Researcher: The surface this binder covers is a patch of helices and adjoining loops on SdhE, an FAD assembly factor from Paracoccaceae. The binder is an 85-residue helical miniprotein.

The target sequence is: MDSVFATGVAAAAPEASDRLKRLRLRCWRRGTREMDLILGPYADGPLGELDPDALDEFERLIEAEDQDLYRWVSAQAAPPPDLAPAVLRIRAHLGVG

The starting binder is: NNETAEERRERLIRGMRFHVRLFRRGVRRERRRRGEPEATPEELEREFRRELRRDLSFDREELRENGLSFEEAIDLLMEILAEEQ

Structure prediction before any mutation:
Amino acid sequence: MDSVFATGVAAAAPEASDRLKRLRLRCWRRGTREMDLILGPYADGPLGELDPDALDEFERLIEAEDQDLYRWVSAQAAPPPDLAPAVLRIRAHLGVG
Amino acid sequence: NNETAEERRERLIRGMRFHVRLFRRGVRRERRRRGEPEATPEELEREFRRELRRDLSFDREELRENGLSFEEAIDLLMEILAEEQ
Repeated sequence: MDSVFATGVAAAAPEASDRLKRLRLRCWRRGTREMDLILGPYADGPLGELDPDALDEFERLIEAEDQDLYRWVSAQAAPPPDLAPAVLRIRAHLGVG
Repeated sequence: NNETAEERRERLIRGMRFHVRLFRRGVRRERRRRGEPEATPEELEREFRRELRRDLSFDREELRENGLSFEEAIDLLMEILAEEQ
């Protein structure tokens, strides 16, 4: 998508915008209500504010099986150390610590 | 797994509290989308019980490990919902 479409306000870089759009779709289309409600609102809000390393961590996180991700976010199991920061951010957004 | 019985019960309760929170957020989100007032406590309890009887997706092994029947799990979830209202 062409980044020269200006409306008088700063627009996100086309590549970053496309990546975020694809990630948001992946978050809202998980296939269960529970997973949509965990990931969707996060993708619509905090996701766009993540620095590149945190965004890379998140993208790896959502490649995990939904059952594992649910257990990590609900604190029913410990996440892998390399994904723990991403899990903790989602938990903070949900207000569960 | 070296989890004690007490730790298993605490983990189950954490999962139940999370489930209740997610349910409440889902109902609030849907009503806001429709322009409806927030659900009353009675409405939430009715909706939650109906949902749980249709689709209680708690792990059967986890319930067995905690000595809970399906009906006992529902009752506990309803208690958690009521406490948070």

Modeller: All the structures and outcomes here are model predictions, untested by experiment. Each candidate is built on the running best and compared with it.

Researcher: Binder Ser57 sits in a loop, with no lasting hold on the target. How would predicted binding shift with S57H?

Modeller: It would probably not shift. The histidine rests against target Glu34 and hydrogen-bonds to it, but this brings no clear gain, and the starting design stays.

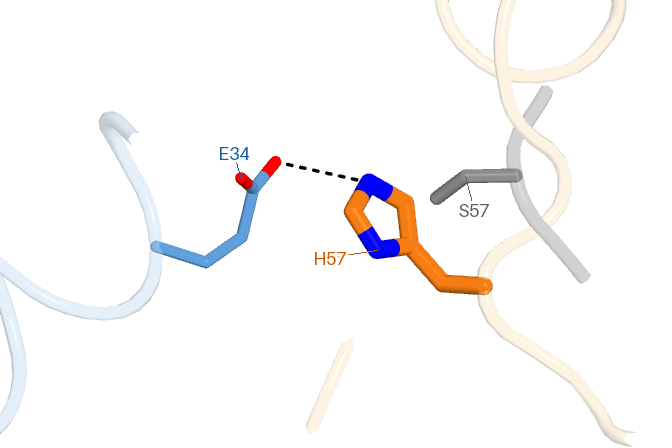
S57H beside target Glu34, with the old side chain gray, the new one orange and target residues blue. Here and below, any dashes link polar atoms that lie close in one sampled model; the text counts only contacts that most of the models share.

Researcher: In the binder's first helix, Arg14 hydrogen-bonds to the backbone of target Ala75, while Arg21 bonds to that of target Leu94 and lies against Val96. Do R14M and R21Q together give better predicted affinity?

Modeller: No, predicted affinity is poorer. Met14 touches Ala75 without the hydrogen bond, and Gln21 loses contact, although binder Arg25 picks up a bond to the Leu94 backbone. Losing the arginines' bonds plausibly costs something, but the two effects cannot be separated.

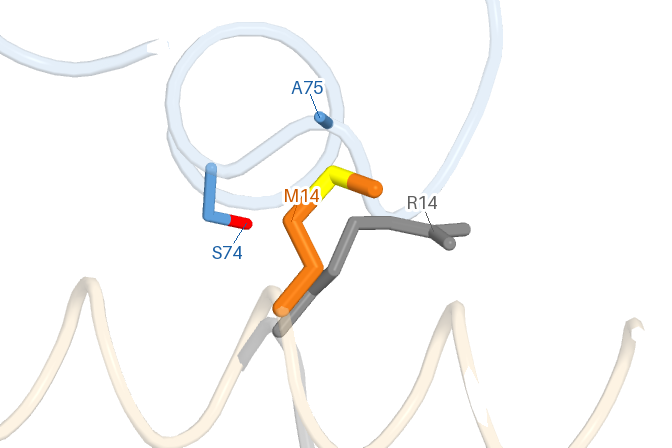
R14M with target Ser74 and Ala75.

Researcher: Gly26, in the same helix, just grazes target Leu37. Does G26D bring about stronger modelled binding?

Modeller: No, modelled binding weakens. The aspartate forms a salt bridge with target Arg33 and presses against Leu37, and binder Arg25 gains hydrogen bonds to target His93. Placing a charge against leucine may cost more than these additions repay.

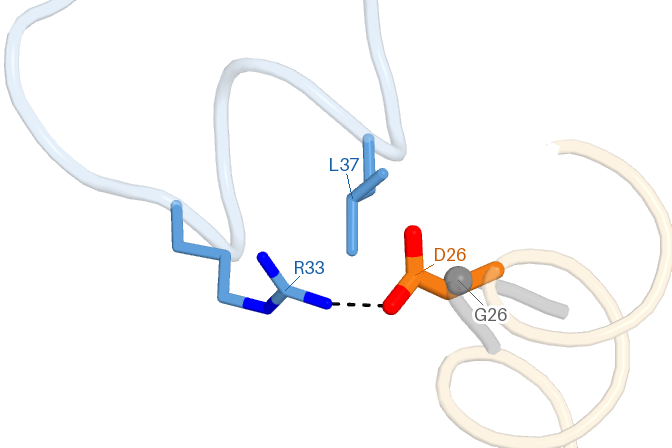
G26D with target Arg33 and Leu37.

Researcher: Binder Arg29, further along that helix, leans on target Trp28. Suppose R29V were introduced. What would happen to predicted binding?

Modeller: Probably little change at all. The shorter valine loses touch with the target, which suggests that the tryptophan contact contributes little. The running best stands.

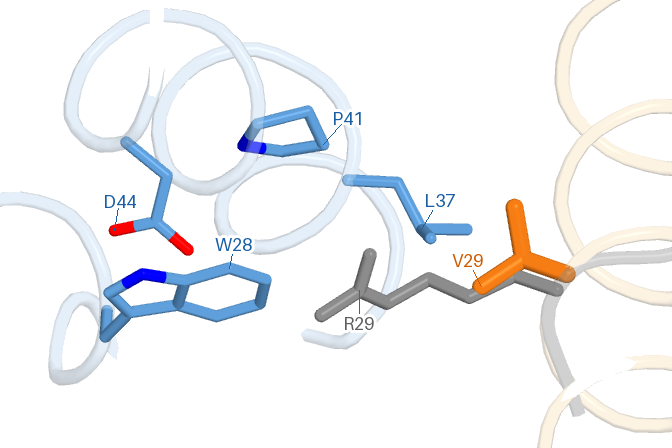
R29V with target Trp28, Leu37, Pro41 and Asp44.

Researcher: Glu51, in the binder's second helix, forms a salt bridge with target Arg33. Would you expect E51W to destabilise the complex?

Modeller: No, its stability likely stays the same. The tryptophan lies across target Arg33, Glu34 and Leu37, and binder His19, Arg25 and Arg29 gain contacts too. The new packing may simply offset the lost bridge, and the substitution is not kept.

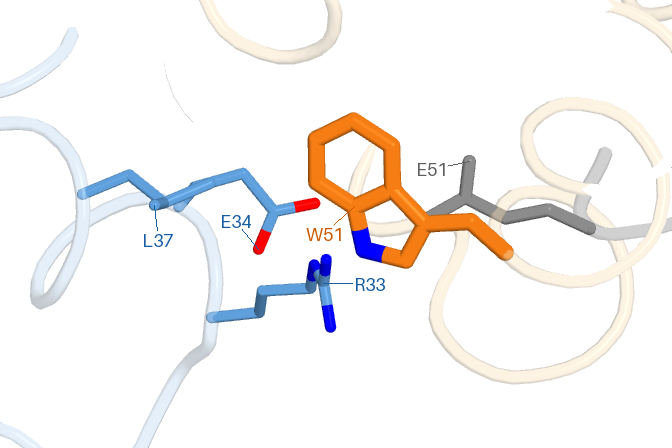
E51W with target Arg33, Glu34 and Leu37.

Researcher: Back in the first helix, Arg11 touches target Gln76 and sits near the like charge of target Arg71. Binder Leu22 nestles against target Glu34, Leu37 and Ile38. How would predicted binding shift with R11N and L22Y?

Modeller: It would likely weaken greatly. The binder can no longer be placed reliably, so there are no new contacts to read. A bulky tyrosine may not fit where leucine does, but the loss of Arg11 could also matter.

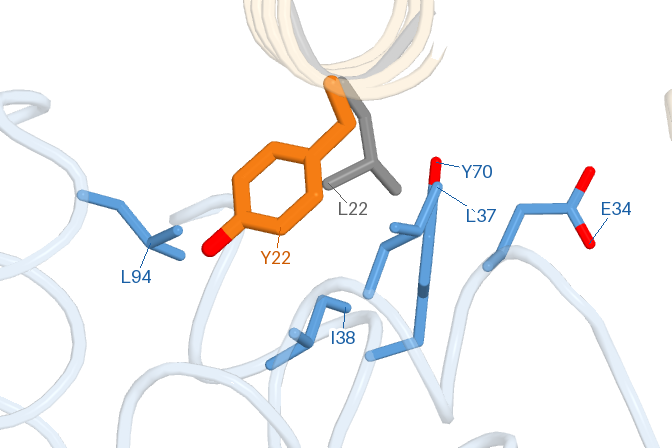
L22Y laid onto the earlier design's pose, with target Glu34, Leu37, Ile38, Tyr70 and Leu94.

Researcher: Binder Arg25 rests on target Leu94, and binder Arg29 on target Trp28. Do R25P and R29E give better predicted affinity than the running best has?

Modeller: No, far poorer affinity is predicted. Neither new residue holds on to the target, while binder Phe23, Glu30 and Glu51 make new contacts with target Arg33. Proline lacks the backbone hydrogen that a helix needs and may distort this one, though the charge reversal at 29 could share the blame.

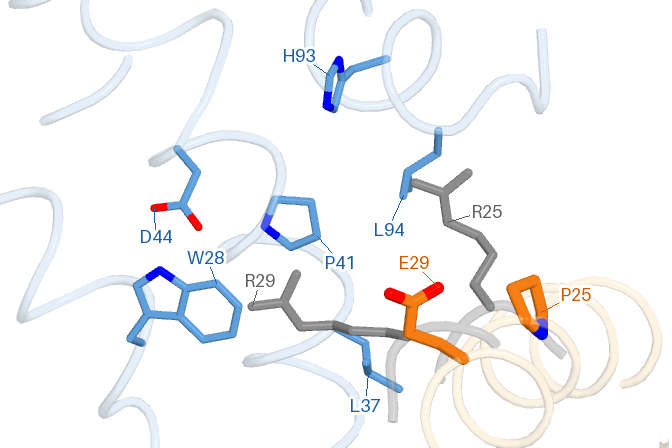
R25P and R29E with target Trp28, Leu37, Pro41, Asp44, His93 and Leu94.

Researcher: Phe18, in the binder's first helix, sits among target Ile38, Tyr70, Val73, Ser74, Leu94 and Val96. Does F18Q bring about stronger modelled binding?

Modeller: No, modelled binding weakens sharply, and no dependable arrangement of the complex emerges. Those target residues form a largely hydrophobic pocket that suits an aromatic ring. A polar glutamine would fill it poorly, so Phe18 appears to be an anchor.

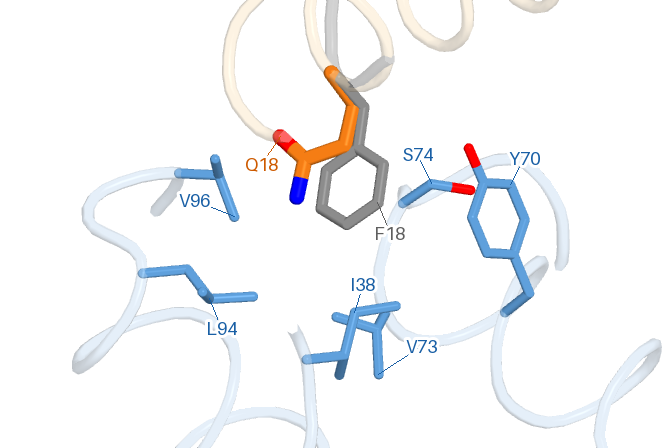
F18Q laid onto the earlier design's pose, with target Ile38, Tyr70, Val73, Ser74, Leu94 and Val96.

Researcher: Arg60, in the binder's third helix, makes no sustained contact with the target. Suppose R60P were introduced. What is predicted for binding?

Modeller: Probably little change at all, so it is not kept. Pro60 also stays clear of the target. It sits at the start of its helix, where proline is generally easier to accommodate.

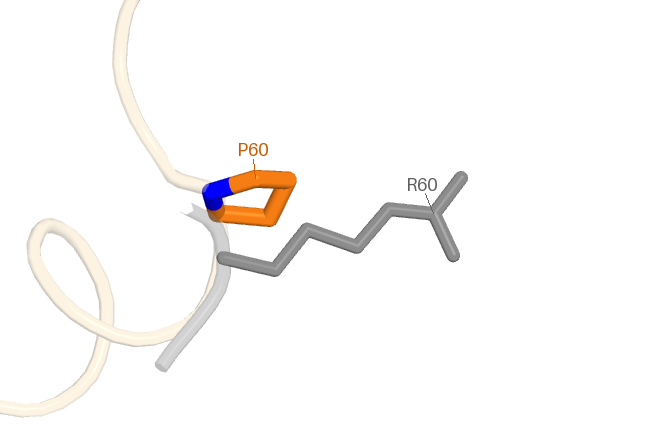
R60P, with no target residue close enough to be drawn.

Researcher: Take binder Leu22, against target Glu34, Leu37 and Ile38. Would you expect L22I to destabilise the complex?

Modeller: No, stability is likely unchanged. Isoleucine keeps Leu37 and Ile38 and reaches target Leu94, while binder His19 takes over the contact with Glu34. An aliphatic side chain of the same size seems to serve equally well, and leucine stays.

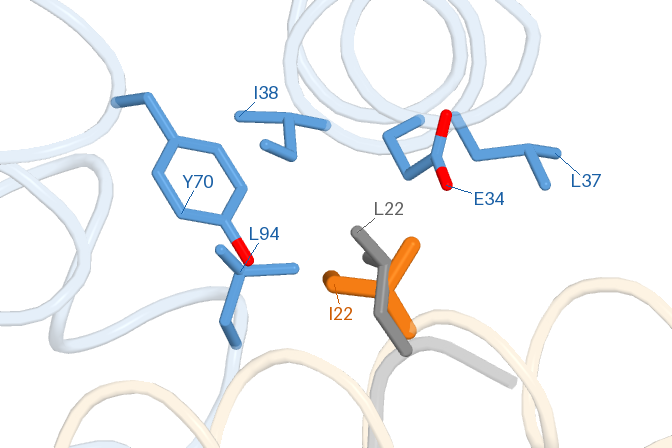
L22I with target Glu34, Leu37, Ile38, Tyr70 and Leu94.

Researcher: Binder Arg25 lies against target Leu94. How would predicted binding shift with R25Q?

Modeller: It would probably not shift. Glutamine only brushes Leu94, so neither the arginine's charge nor its closer contact appears essential. The starting design remains the running best.

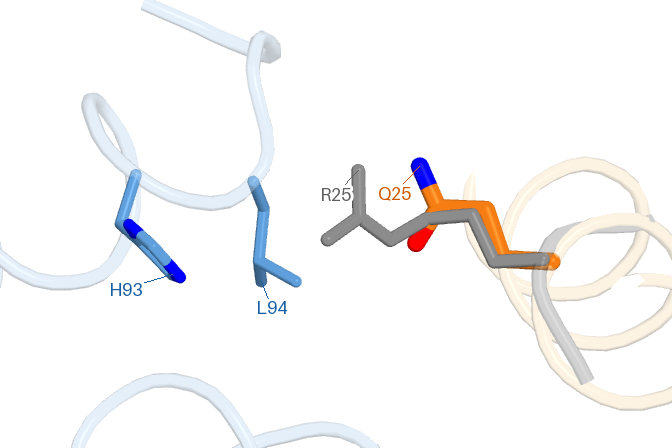
R25Q with target His93 and Leu94.

Researcher: Gly15, in the binder's first helix, makes faint contact with target Gln76. Does G15A give better predicted affinity?

Modeller: No, predicted affinity is poorer. The added methyl meets Gln76, and binder Arg11 and Arg25 gain hydrogen bonds to the target backbone, but binder Arg14 loses its bond to Ala75. Alanine usually favors a helix, yet here glycine may let the helix sit closer to the target's loop.

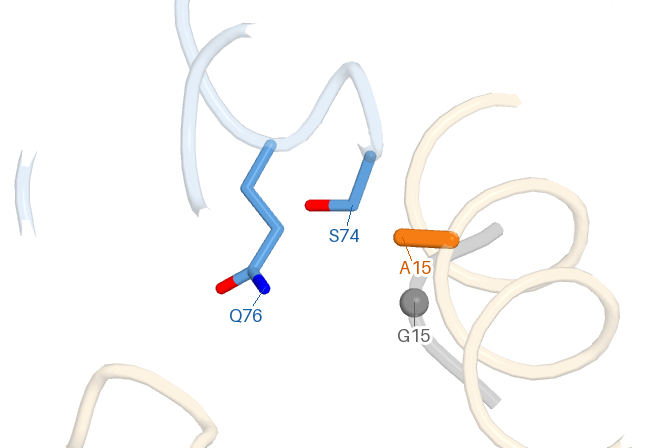
G15A with target Ser74 and Gln76.

Researcher: Consider binder Arg25 again, resting on target Leu94. Does R25I bring about stronger modelled binding?

Modeller: Yes, stronger binding is predicted, and this candidate becomes the running best. Ile25 only skims Leu94, while binder Arg29 gains contact with target Pro41. Removing the charge seems insufficient as an explanation, since glutamine does that too. A hydrophobic neighbor may suit Leu94 better, but the contacts leave the reason uncertain.

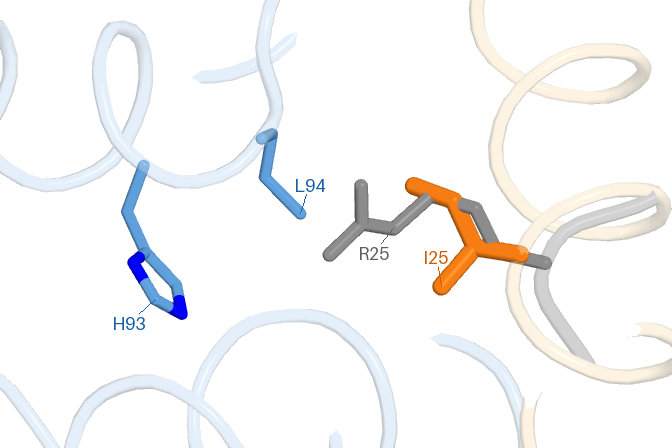
R25I with target His93 and Leu94.

Researcher: Binder Thr40 and Ser57 both lie in loops, and neither keeps contact with the target. Suppose T40S and S57H were introduced together. What would happen to predicted binding?

Modeller: It would likely improve, and both join R25I in the running best. Ser40 stays off the target, while His57 lies against target Glu34 and Tyr70 and hydrogen-bonds to the tyrosine. That contact could help, but S57H alone makes no clear difference in the starting design, so neither substitution can take sole credit.

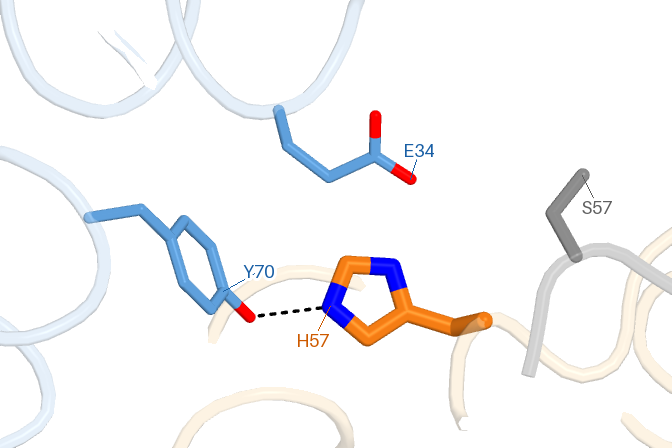
S57H with target Glu34 and Tyr70, the old binder laid onto the new pose.

Researcher: Thr4, in the loop at the binder's amino terminus, does not engage the target. Would you expect T4S to destabilise the complex?

Modeller: No, its stability likely stays the same. Serine does not engage the target either, and a conservative change away from the interface has little to act on. Thr4 stays.

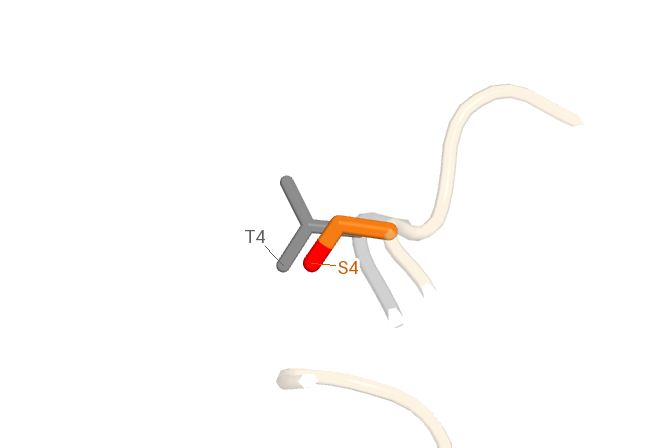
T4S, with no target residue near enough to be drawn.

Researcher: Binder Asp59 shares a loop with His57 and has no regular partner on the target. How would predicted binding shift with D59L?

Modeller: It would probably strengthen, and D59L is carried forward. Leu59 only brushes target Tyr70 and Gln76, but neighboring binder Phe58 gains contact with target Thr32 and Glu34, and binder Arg14 settles against target Ala75. His57 gives up its Glu34 contact and its hydrogen bond to Tyr70. The benefit may be indirect, with the loop rearranging to seat Phe58 better.

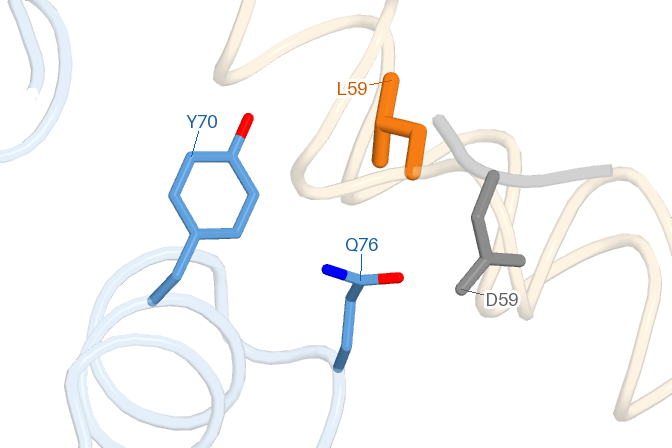
D59L with target Tyr70 and Gln76, the old binder laid onto the new pose.

Researcher: Binder Arg14 now both touches target Ala75 and bonds to its backbone, and binder Leu22 contacts target Glu34 and Ile38. Do R14F and L22F give better predicted affinity?

Modeller: No, far poorer affinity is predicted, and the binder finds no trustworthy position. Phenylalanine cannot make the arginine's hydrogen bond, and a ring at 22 may crowd the interface. This pair alone cannot tell us which matters more.

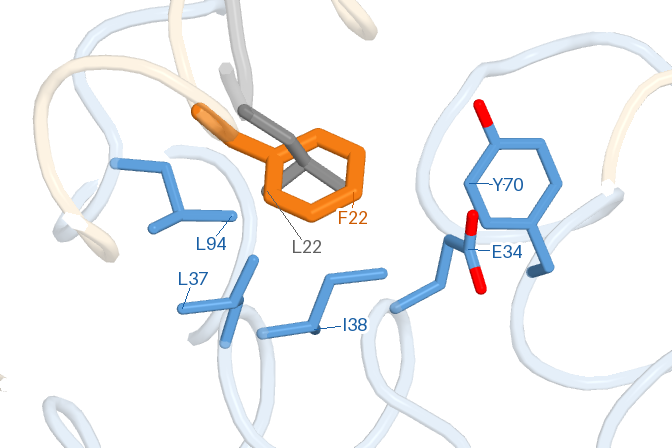
L22F with target Glu34, Leu37, Ile38, Tyr70 and Leu94.

Researcher: Does L22F by itself, replacing that leucine against target Glu34 and Ile38, bring about stronger modelled binding?

Modeller: No, modelled binding weakens greatly. Phe22 contacts target Leu37 and Ile38, and binder His19 gains a hydrogen bond to target Tyr70, but binder Arg14 no longer lies snugly against Ala75. The ring is damaging without any other change, perhaps because it shifts the helix. That fits the tolerance of isoleucine here and the large loss in the candidate carrying tyrosine.

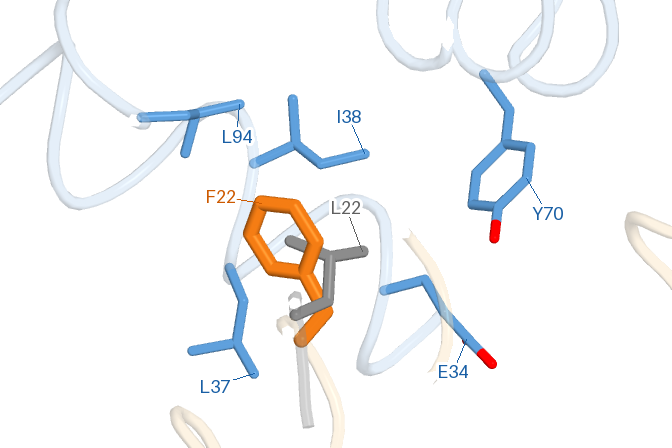
L22F as a single substitution, with target Glu34, Leu37, Ile38, Tyr70 and Leu94.

Researcher: Which design comes out best overall?

Modeller: The one carrying R25I, T40S, S57H and D59L. It is predicted to bind far better than the starting design, and its interface is modelled with confidence.

Its sequence is: NNETAEERRERLIRGMRFHVRLFRIGVRRERRRRGEPEASPEELEREFRRELRRDLHFLREELRENGLSFEEAIDLLMEILAEEQ

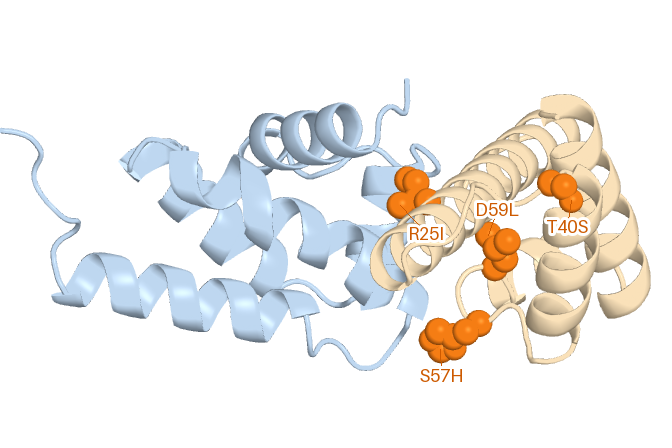
The whole final complex, with the target pale blue, the binder pale orange and side chains that differ from the start as orange spheres.

Researcher: What does this target want from a binder?

Modeller: The predictions favor a helix that places an aromatic side chain, binder Phe18, in the hydrophobic pocket around target Ile38, Tyr70, Val73, Leu94 and Val96. Beside it, they favor leucine or isoleucine at binder position 22, glycine at 15 and isoleucine at 25. Binder Arg14 and Arg21 flank the pocket, hydrogen-bonding to the target backbone at Ala75 and at Leu94 and Gly95, and they fare better than methionine and glutamine as a pair.

The predictions also favor leucine over aspartate at binder position 59. Next to it, Phe58 spreads across target Thr32, Glu34, Met35, Asp66, Gln67 and Tyr70, and binder Glu61 and Glu62 form salt bridges with target Arg71. No candidate changes these residues, so their value is inferred from contacts alone.

The changes to avoid, on these predictions, are a polar residue at binder position 18, an aromatic ring at 22, alanine at 15, aspartate at 26, and proline at 25 combined with glutamate at 29. An added salt bridge or hydrogen bond does not ensure better predicted binding, and preserving the fit of the first helix appears to matter more.